# Substitutions in a minibinder against a Eubacterium single-stranded DNA-binding protein

The starting design is a 73-residue helical minibinder that lays its fourth helix across the strands of its target, single-stranded DNA-binding protein from Eubacterium. All structures and outcomes here are computed, not measured.

Target sequence: MLTNGVITHFEKLVGYRSKTYKAYFEKQDNSKNSKDGEKASHALFVAVPTLKELPFQNGDLIVIGKCSLKIDNTSEKAKSDSYRQLRNNCKVYTVSSVEPCLFGSKRMWHYELGCD

Starting design: QRRLRIFRRVLLRAIKNNTEDTYEAFEFLARALSREELTEIFDAVAADSSLSDRQRRRLSFYYRQFAEYFYSQ

Target residues are marked as such throughout; all others are the binder's. Along helix 4, Arg54 and Arg58 face acidic target residues, Phe61 sits among mostly nonpolar ones, and Gln65 reaches the target's N-terminus. Helix 2 rests on the target loop spanning Phe103 to Ser105. Each variant is compared with the baseline, the best design so far.

## 1. T19F + Q65Y

Loop residue Thr19 grazes target Phe103, while Gln65 hydrogen-bonds to the backbone of target Leu2 and packs against target Leu2 and Met108. What happens when both become aromatic?

Prediction: The variant is expected to bind far worse, and no reliable pose emerges. Tyrosine may fit poorly where glutamine's slender amide meets the backbone, but either substitution could be responsible.

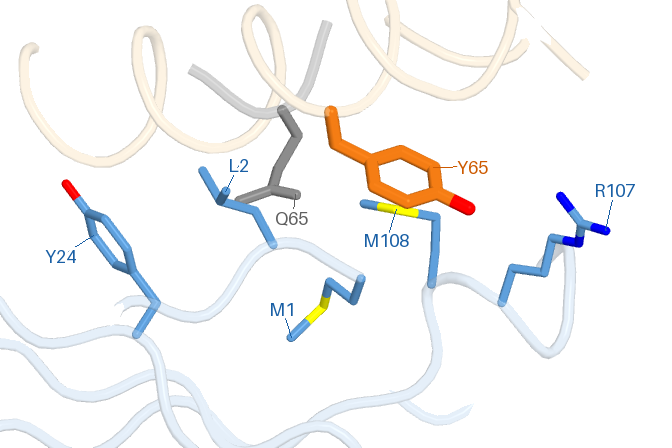
Q65Y near target Leu2 and Met108, with the old side chain gray, the new one orange and target residues blue. Each close-up shows one of several predicted models, with close polar atoms joined by dashes; only those that persist from model to model count as bonds in the text.

## 2. R54Q + Q65L

Arg54 forms salt bridges with target Glu99 and Glu112, hydrogen-bonds to target Ser97 and lies against target Phe45. How does the design fare with glutamine here and leucine replacing Gln65?

Prediction: The modelled interface deteriorates, leaving the binder's placement uncertain. Glutamine lacks arginine's charge and leucine's side chain cannot hydrogen-bond, so both may contribute.

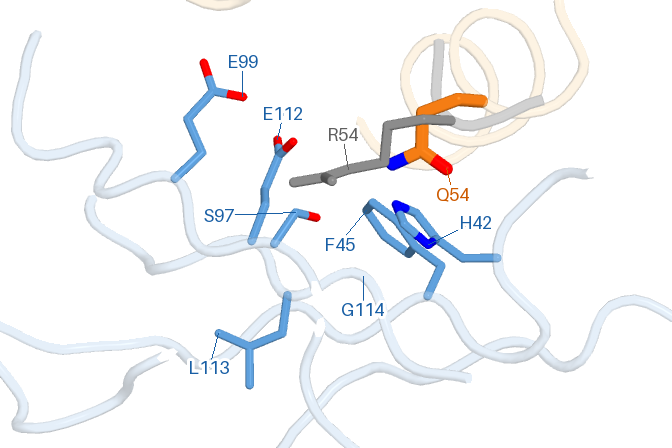
R54Q beside target Phe45, Ser97, Glu99 and Glu112.

## 3. F61A

Phe61 nestles among target Met1, Tyr24, Phe45, Ala47, Met108 and His110. What does trimming it to alanine do?

Prediction: This is expected to reduce affinity sharply, and the complex cannot be modelled reliably. A methyl group probably leaves the hydrophobic pocket unfilled.

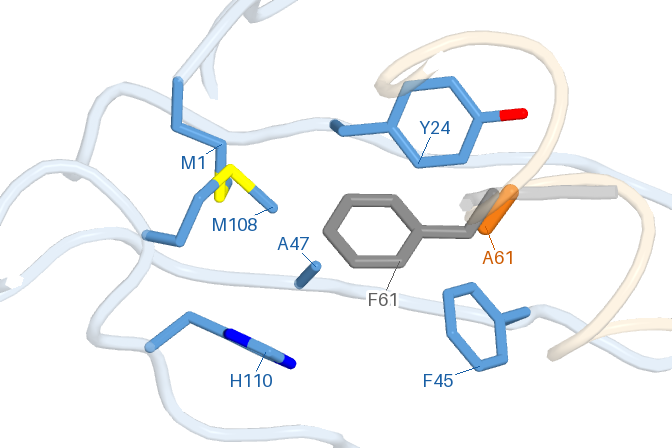
F61A, overlaid on the baseline pose, among target Tyr24, Phe45, Ala47 and His110.

## 4. R58I

Arg58 makes salt bridges with target Glu99 and Glu112. What follows from a branched, nonpolar replacement?

Prediction: Computed affinity is essentially unchanged, and the starting design remains the baseline. Ile58 only brushes target Glu112, and the binder shifts. New hydrogen bonds, from Thr19 to target Glu99 and from Tyr23 to the backbone of target Ser105, may offset polar contacts lost at Asn18, Arg54 and position 58.

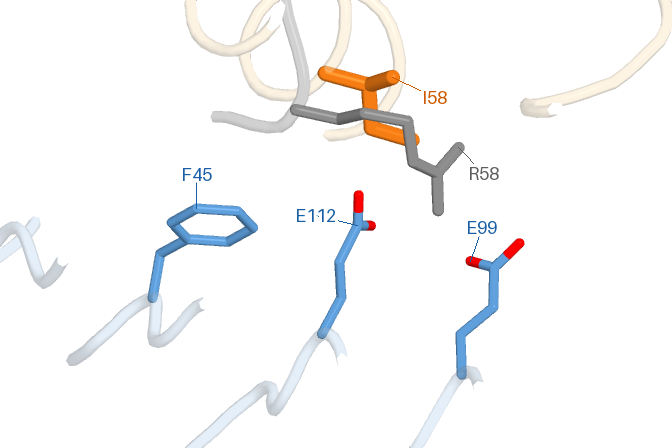
R58I near target Phe45, Glu99 and Glu112.

## 5. R58L

How does leucine fare in place of the same salt-bridging Arg58?

Prediction: The variant is predicted to bind worse, with no dependable pose. Isoleucine also removes the charge, so charge alone is an insufficient explanation, and the contacts do not reveal why the isomers differ.

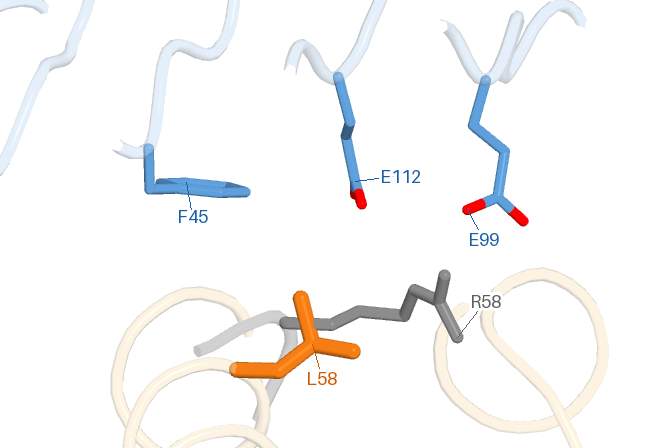
R58L near target Phe45, Glu99 and Glu112.

## 6. Y23A + R57S

Tyr23 on helix 2 covers target Gly104, Ser105 and Met108; Arg57 on helix 4 leans on target Gln28 and Phe45. What if both shrink?

Prediction: The modelled interface is about as good as before, and the baseline stays. Ala23 keeps only target Met108, whereas Ser57 hydrogen-bonds to target Glu26 and Gln28. Glu27 gains a salt bridge to target Arg107. Gains and losses may cancel.

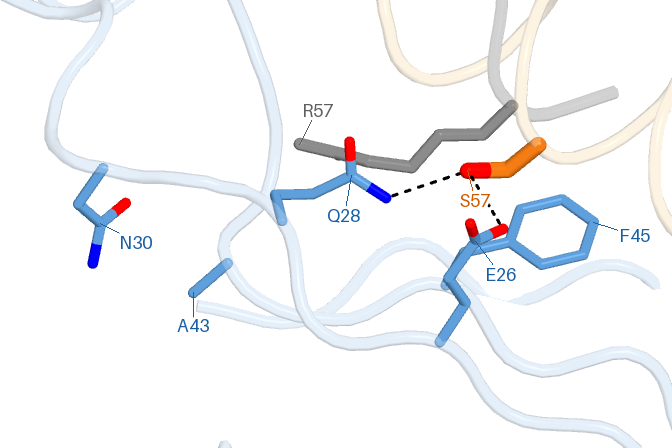
R57S beside target Glu26, Gln28 and Phe45.

## 7. N18P + E68Q

Loop residue Asn18 hydrogen-bonds to target Glu99, and Glu68 on helix 4 lightly touches target Leu2. What do proline and glutamine bring?

Prediction: Together they are expected to enhance affinity greatly, and this variant becomes the baseline. Pro18 merely skims target Glu99 and Phe103, while Gln68 packs against target Leu2. Glu24 and Glu27 gain hydrogen bonds to the backbones of target Gly104 and Ser105, respectively. Proline may stiffen the loop leading into helix 2, and neutral glutamine may suit a leucine neighbor, but their contributions cannot be separated.

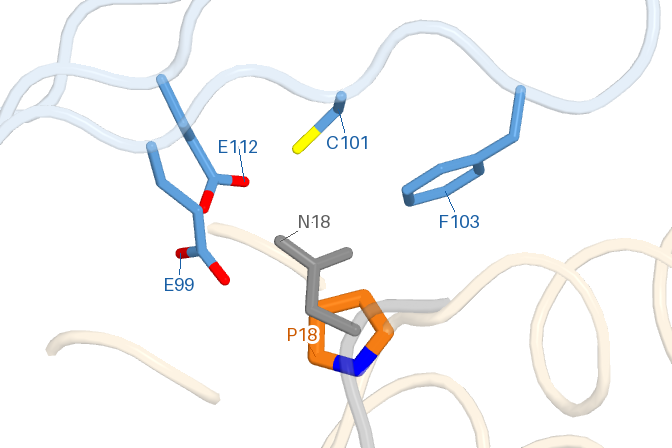
N18P near target Glu99 and Phe103.

## 8. R57F

In this baseline, Arg57 rests against target Glu26 and Phe45. How does an aromatic ring fare there?

Prediction: The substitution is computed to be strongly unfavorable, and no convincing pose is found. A rigid ring may crowd the site while offering no hydrogen bond to target Glu26.

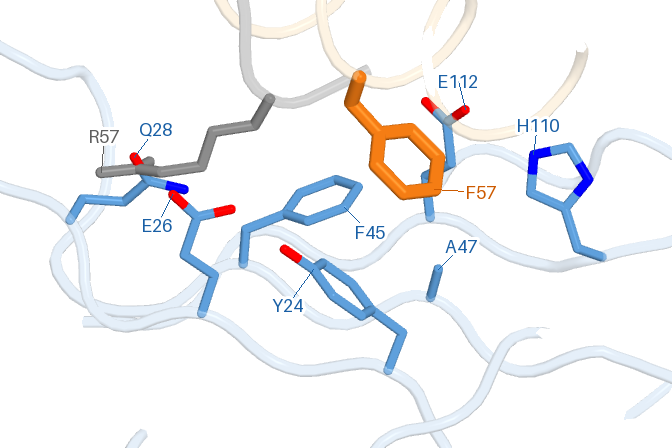
R57F beside target Glu26, Gln28 and Phe45.

## 9. F61Y

Phe61 still contacts target Met1, Tyr24, Phe45, Ala47, Met108 and His110. What does an added hydroxyl do?

Prediction: Much worse binding is predicted, without a trustworthy pose. The pocket may lack room for the hydroxyl, or a partner to repay its loss of water.

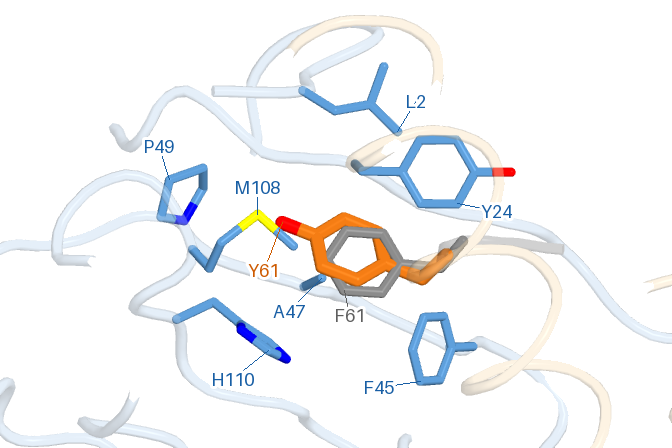
F61Y among target Tyr24, Phe45, Ala47 and His110.

## 10. R58Q + F61T

Arg58 pairs with target Glu99 and Glu112, and Phe61 occupies the neighboring pocket. What if both become smaller, neutral and polar?

Prediction: The modelled interface deteriorates severely, and the pose is unresolved. Given the result with F61A, losing the ring could suffice, although R58Q may add to the cost.

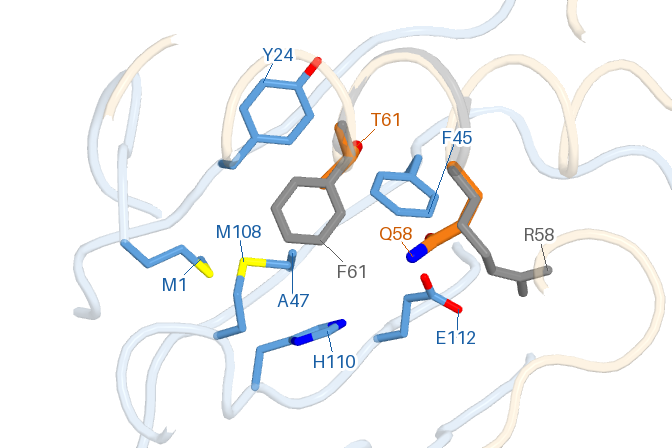
R58Q + F61T, overlaid on the baseline pose, near target Tyr24, Phe45, His110 and Glu112.

## 11. Y69V

Tyr69, late in helix 4, hydrogen-bonds to the backbone of target Met1 and packs against target Met1, Arg107 and Met108. How does valine compare?

Prediction: The substitution is expected to reduce affinity. Val69 touches only target Arg107, and although Phe66 picks up target Met108, Phe61 loses it. Valine is probably too short to span this edge of the site.

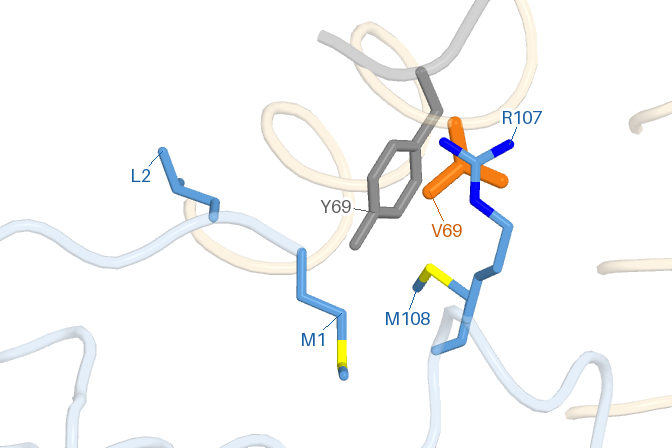
Y69V near target Met1, Arg107 and Met108.

## 12. R57S

Arg57 lies against target Glu26 and Phe45. What does serine do here when Tyr23 is retained?

Prediction: The variant is predicted to bind better and becomes the baseline, carrying N18P + R57S + E68Q. Ser57 hydrogen-bonds to target Glu26 and Gln28, and the backbone of Asp53 also bonds to target Gln28. A small polar side chain probably lets the helix settle closer. The gain comes even though Arg54 and Arg58 give up their salt bridges to target Glu99.

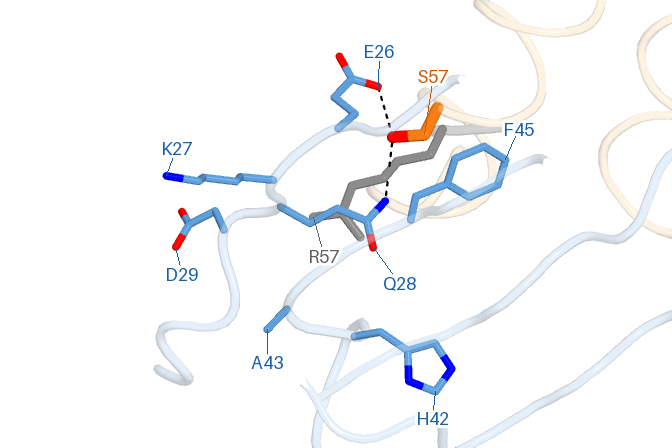
R57S beside target Glu26, Gln28 and Phe45.

## 13. Y23L + R54S

Tyr23 now covers target Phe103, Gly104 and Met108. Arg54 hydrogen-bonds to target His42 and Ser97, packs against target Phe45 and forms a salt bridge with target Glu112. What follows from shortening both?

Prediction: The pair is computed to be highly unfavorable. Ser54 hardly reaches the target, Leu23 loses target Gly104, and Glu24 loses its hydrogen bond to that glycine. Both patches appear to loosen, so neither substitution alone can be blamed.

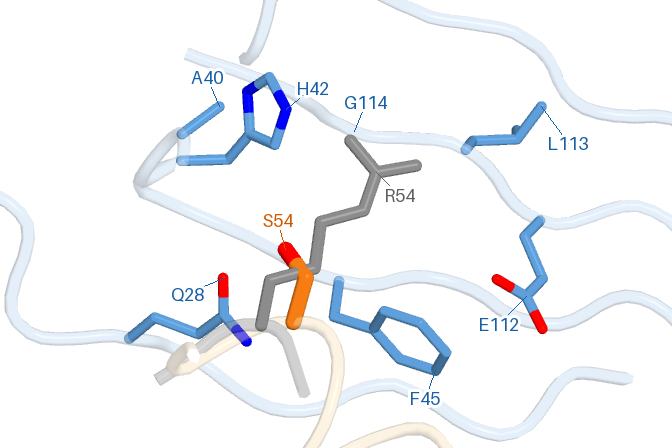
R54S near target Gln28, His42, Phe45 and Glu112.

## 14. R54W

How does tryptophan compare with Arg54, which bonds to target His42, Ser97 and Glu112?

Prediction: A large drop in affinity is expected. Trp54 packs against target Glu38, Lys39, His42, Phe45 and Gly114, and its backbone bonds to target Gln28, but arginine's polar network is gone. Broad packing apparently cannot replace that charge and hydrogen bonding.

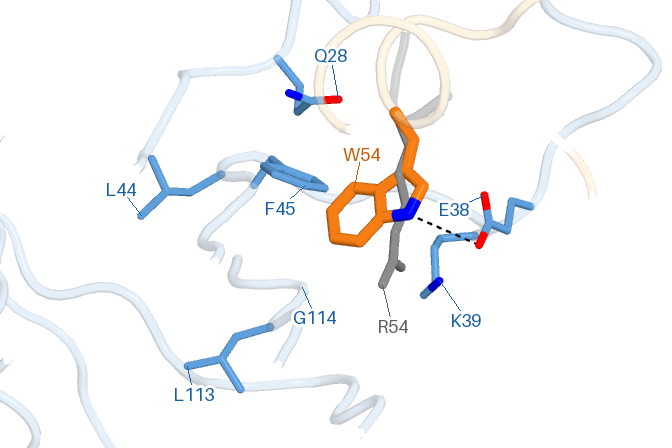
R54W near target Gln28, Glu38, Lys39 and Phe45.

## 15. F61Y

With Ser57 in place, Phe61 contacts target Leu2, Tyr24, Ala47, Pro49 and His110. How does tyrosine fare in this setting?

Prediction: The variant is predicted to bind far worse. Tyr61 stays in the pocket but trades target Pro49 for target Phe45, while Arg64 and Gln65 lose hydrogen bonds to the backbones of target Met1 and Met108. The hydroxyl may displace the ring and disturb its neighbors.

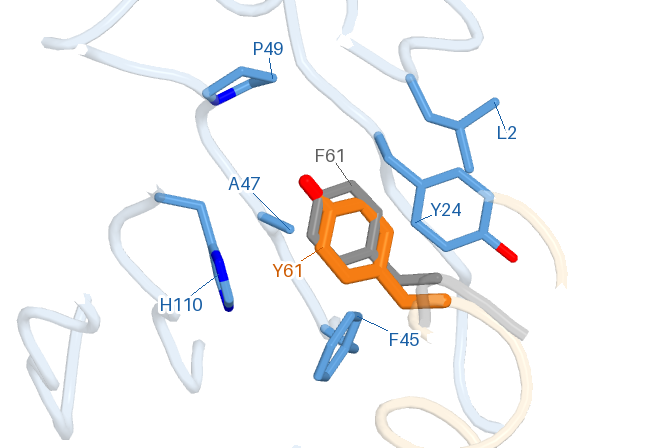
F61Y among target Leu2, Tyr24, Phe45, Ala47, Pro49 and His110.

## 16. A14Y + R54W

Ala14 on helix 1 makes no lasting target contact, whereas Arg54 bonds to target His42, Ser97 and Glu112. What if both become large aromatics?

Prediction: The modelled interface deteriorates. Tyr14 reaches target Phe103, and Trp54 packs against target His42, Phe45, Leu113 and Gly114 without arginine's bonds. The loss is milder than with R54W alone, suggesting that Tyr14 partly compensates.

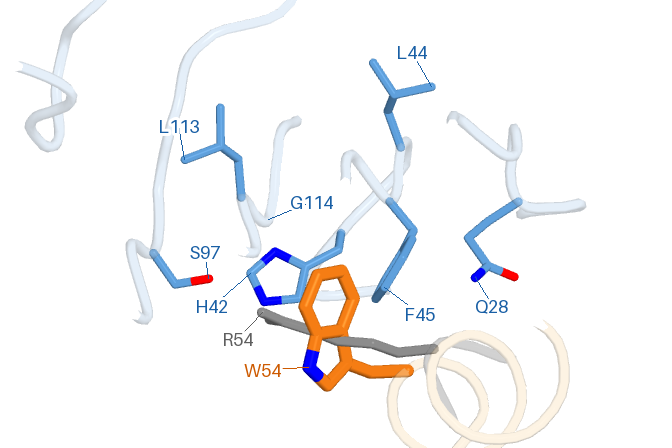
R54W near target His42, Phe45, Leu113 and Gly114.

## 17. Y23A

Tyr23 packs against target Phe103, Gly104 and Met108. What does alanine do on its own?

Prediction: It is expected to reduce affinity greatly. Ala23 retains only target Phe103, and both Glu24 and Glu27 lose interactions with target Gly104. The ring probably seats helix 2 on this loop. In variant 6, the accompanying R57S may have masked the cost, or the ring may have mattered less in the starting design.

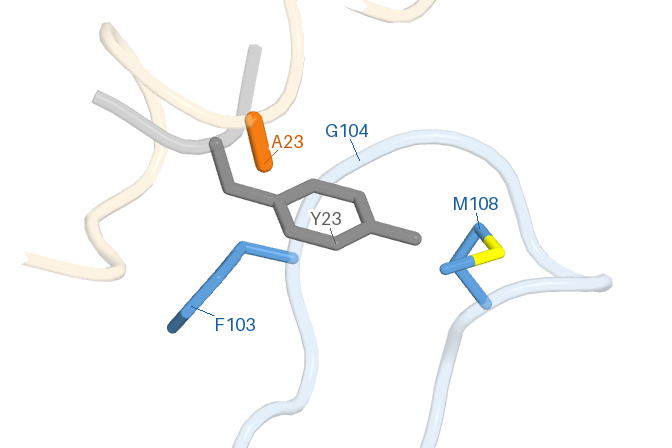
Y23A beside target Phe103, Gly104 and Met108.

## 18. R54W + R64K

Arg64 hydrogen-bonds to the backbone of target Met1 and packs against target Leu2 and Tyr24. What happens when it becomes lysine and tryptophan replaces the salt-bridging Arg54?

Prediction: The combination is computed to be very unfavorable. Lys64 keeps only target Tyr24, and Trp54 again lacks the salt bridge to target Glu112. R54W alone carries a large predicted cost, so lysine's share is unclear.

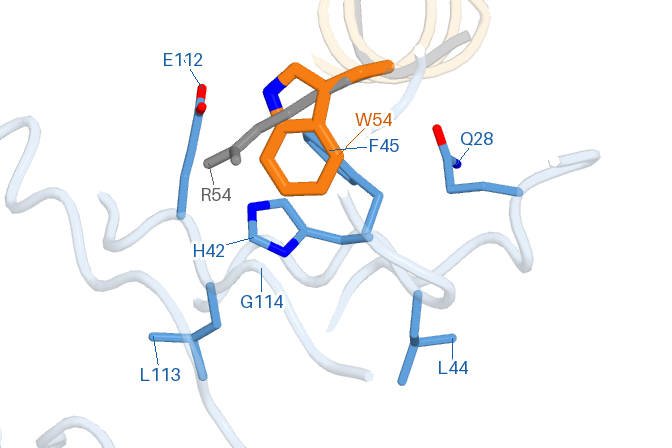
R54W near target Gln28, His42, Phe45 and Glu112.

## What the target wants

The best design overall is variant 12, with N18P + R57S + E68Q. It is predicted to bind far better than the starting design, and its interface is modelled with confidence.

Final design: QRRLRIFRRVLLRAIKNPTEDTYEAFEFLARALSREELTEIFDAVAADSSLSDRQRSRLSFYYRQFAQYFYSQ

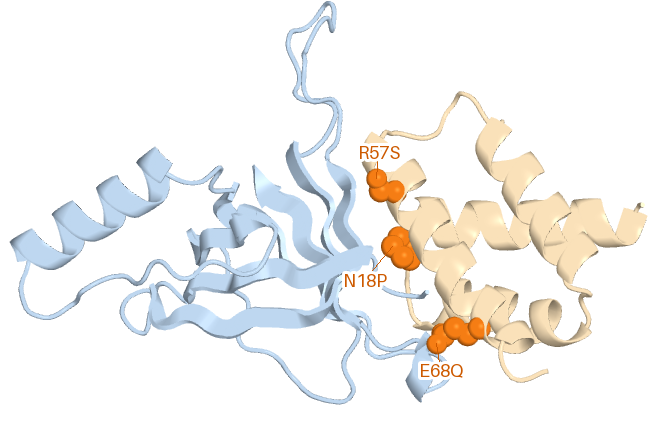
The final complex, with the target pale blue, the binder pale orange and side chains that differ from the start as orange spheres.

The predictions favor a helix 4 anchored by Phe61 in the pocket around target Tyr24, Ala47 and His110. Position 54 suits arginine, whose length and charge reach target His42, Ser97 and Glu112, while position 57 suits a small hydrogen-bonding serine beside target Glu26 and Gln28. Arg58 pairs with target Glu112, although isoleucine is tolerated in the starting design.

Toward the edges, the predictions favor the large rings of Tyr23 and Tyr69 against the target's Phe103 to Met108 segment, and Pro18 together with Gln68. Polar Glu24, Glu27, Arg64 and Gln65 bond to the target backbone, though none is tested alone.

The substitutions to avoid, as modelled, are shrinking Phe61 or adding a hydroxyl to it, placing aromatic bulk at 54 or 57, putting leucine at 58, and trimming Tyr23 or Tyr69.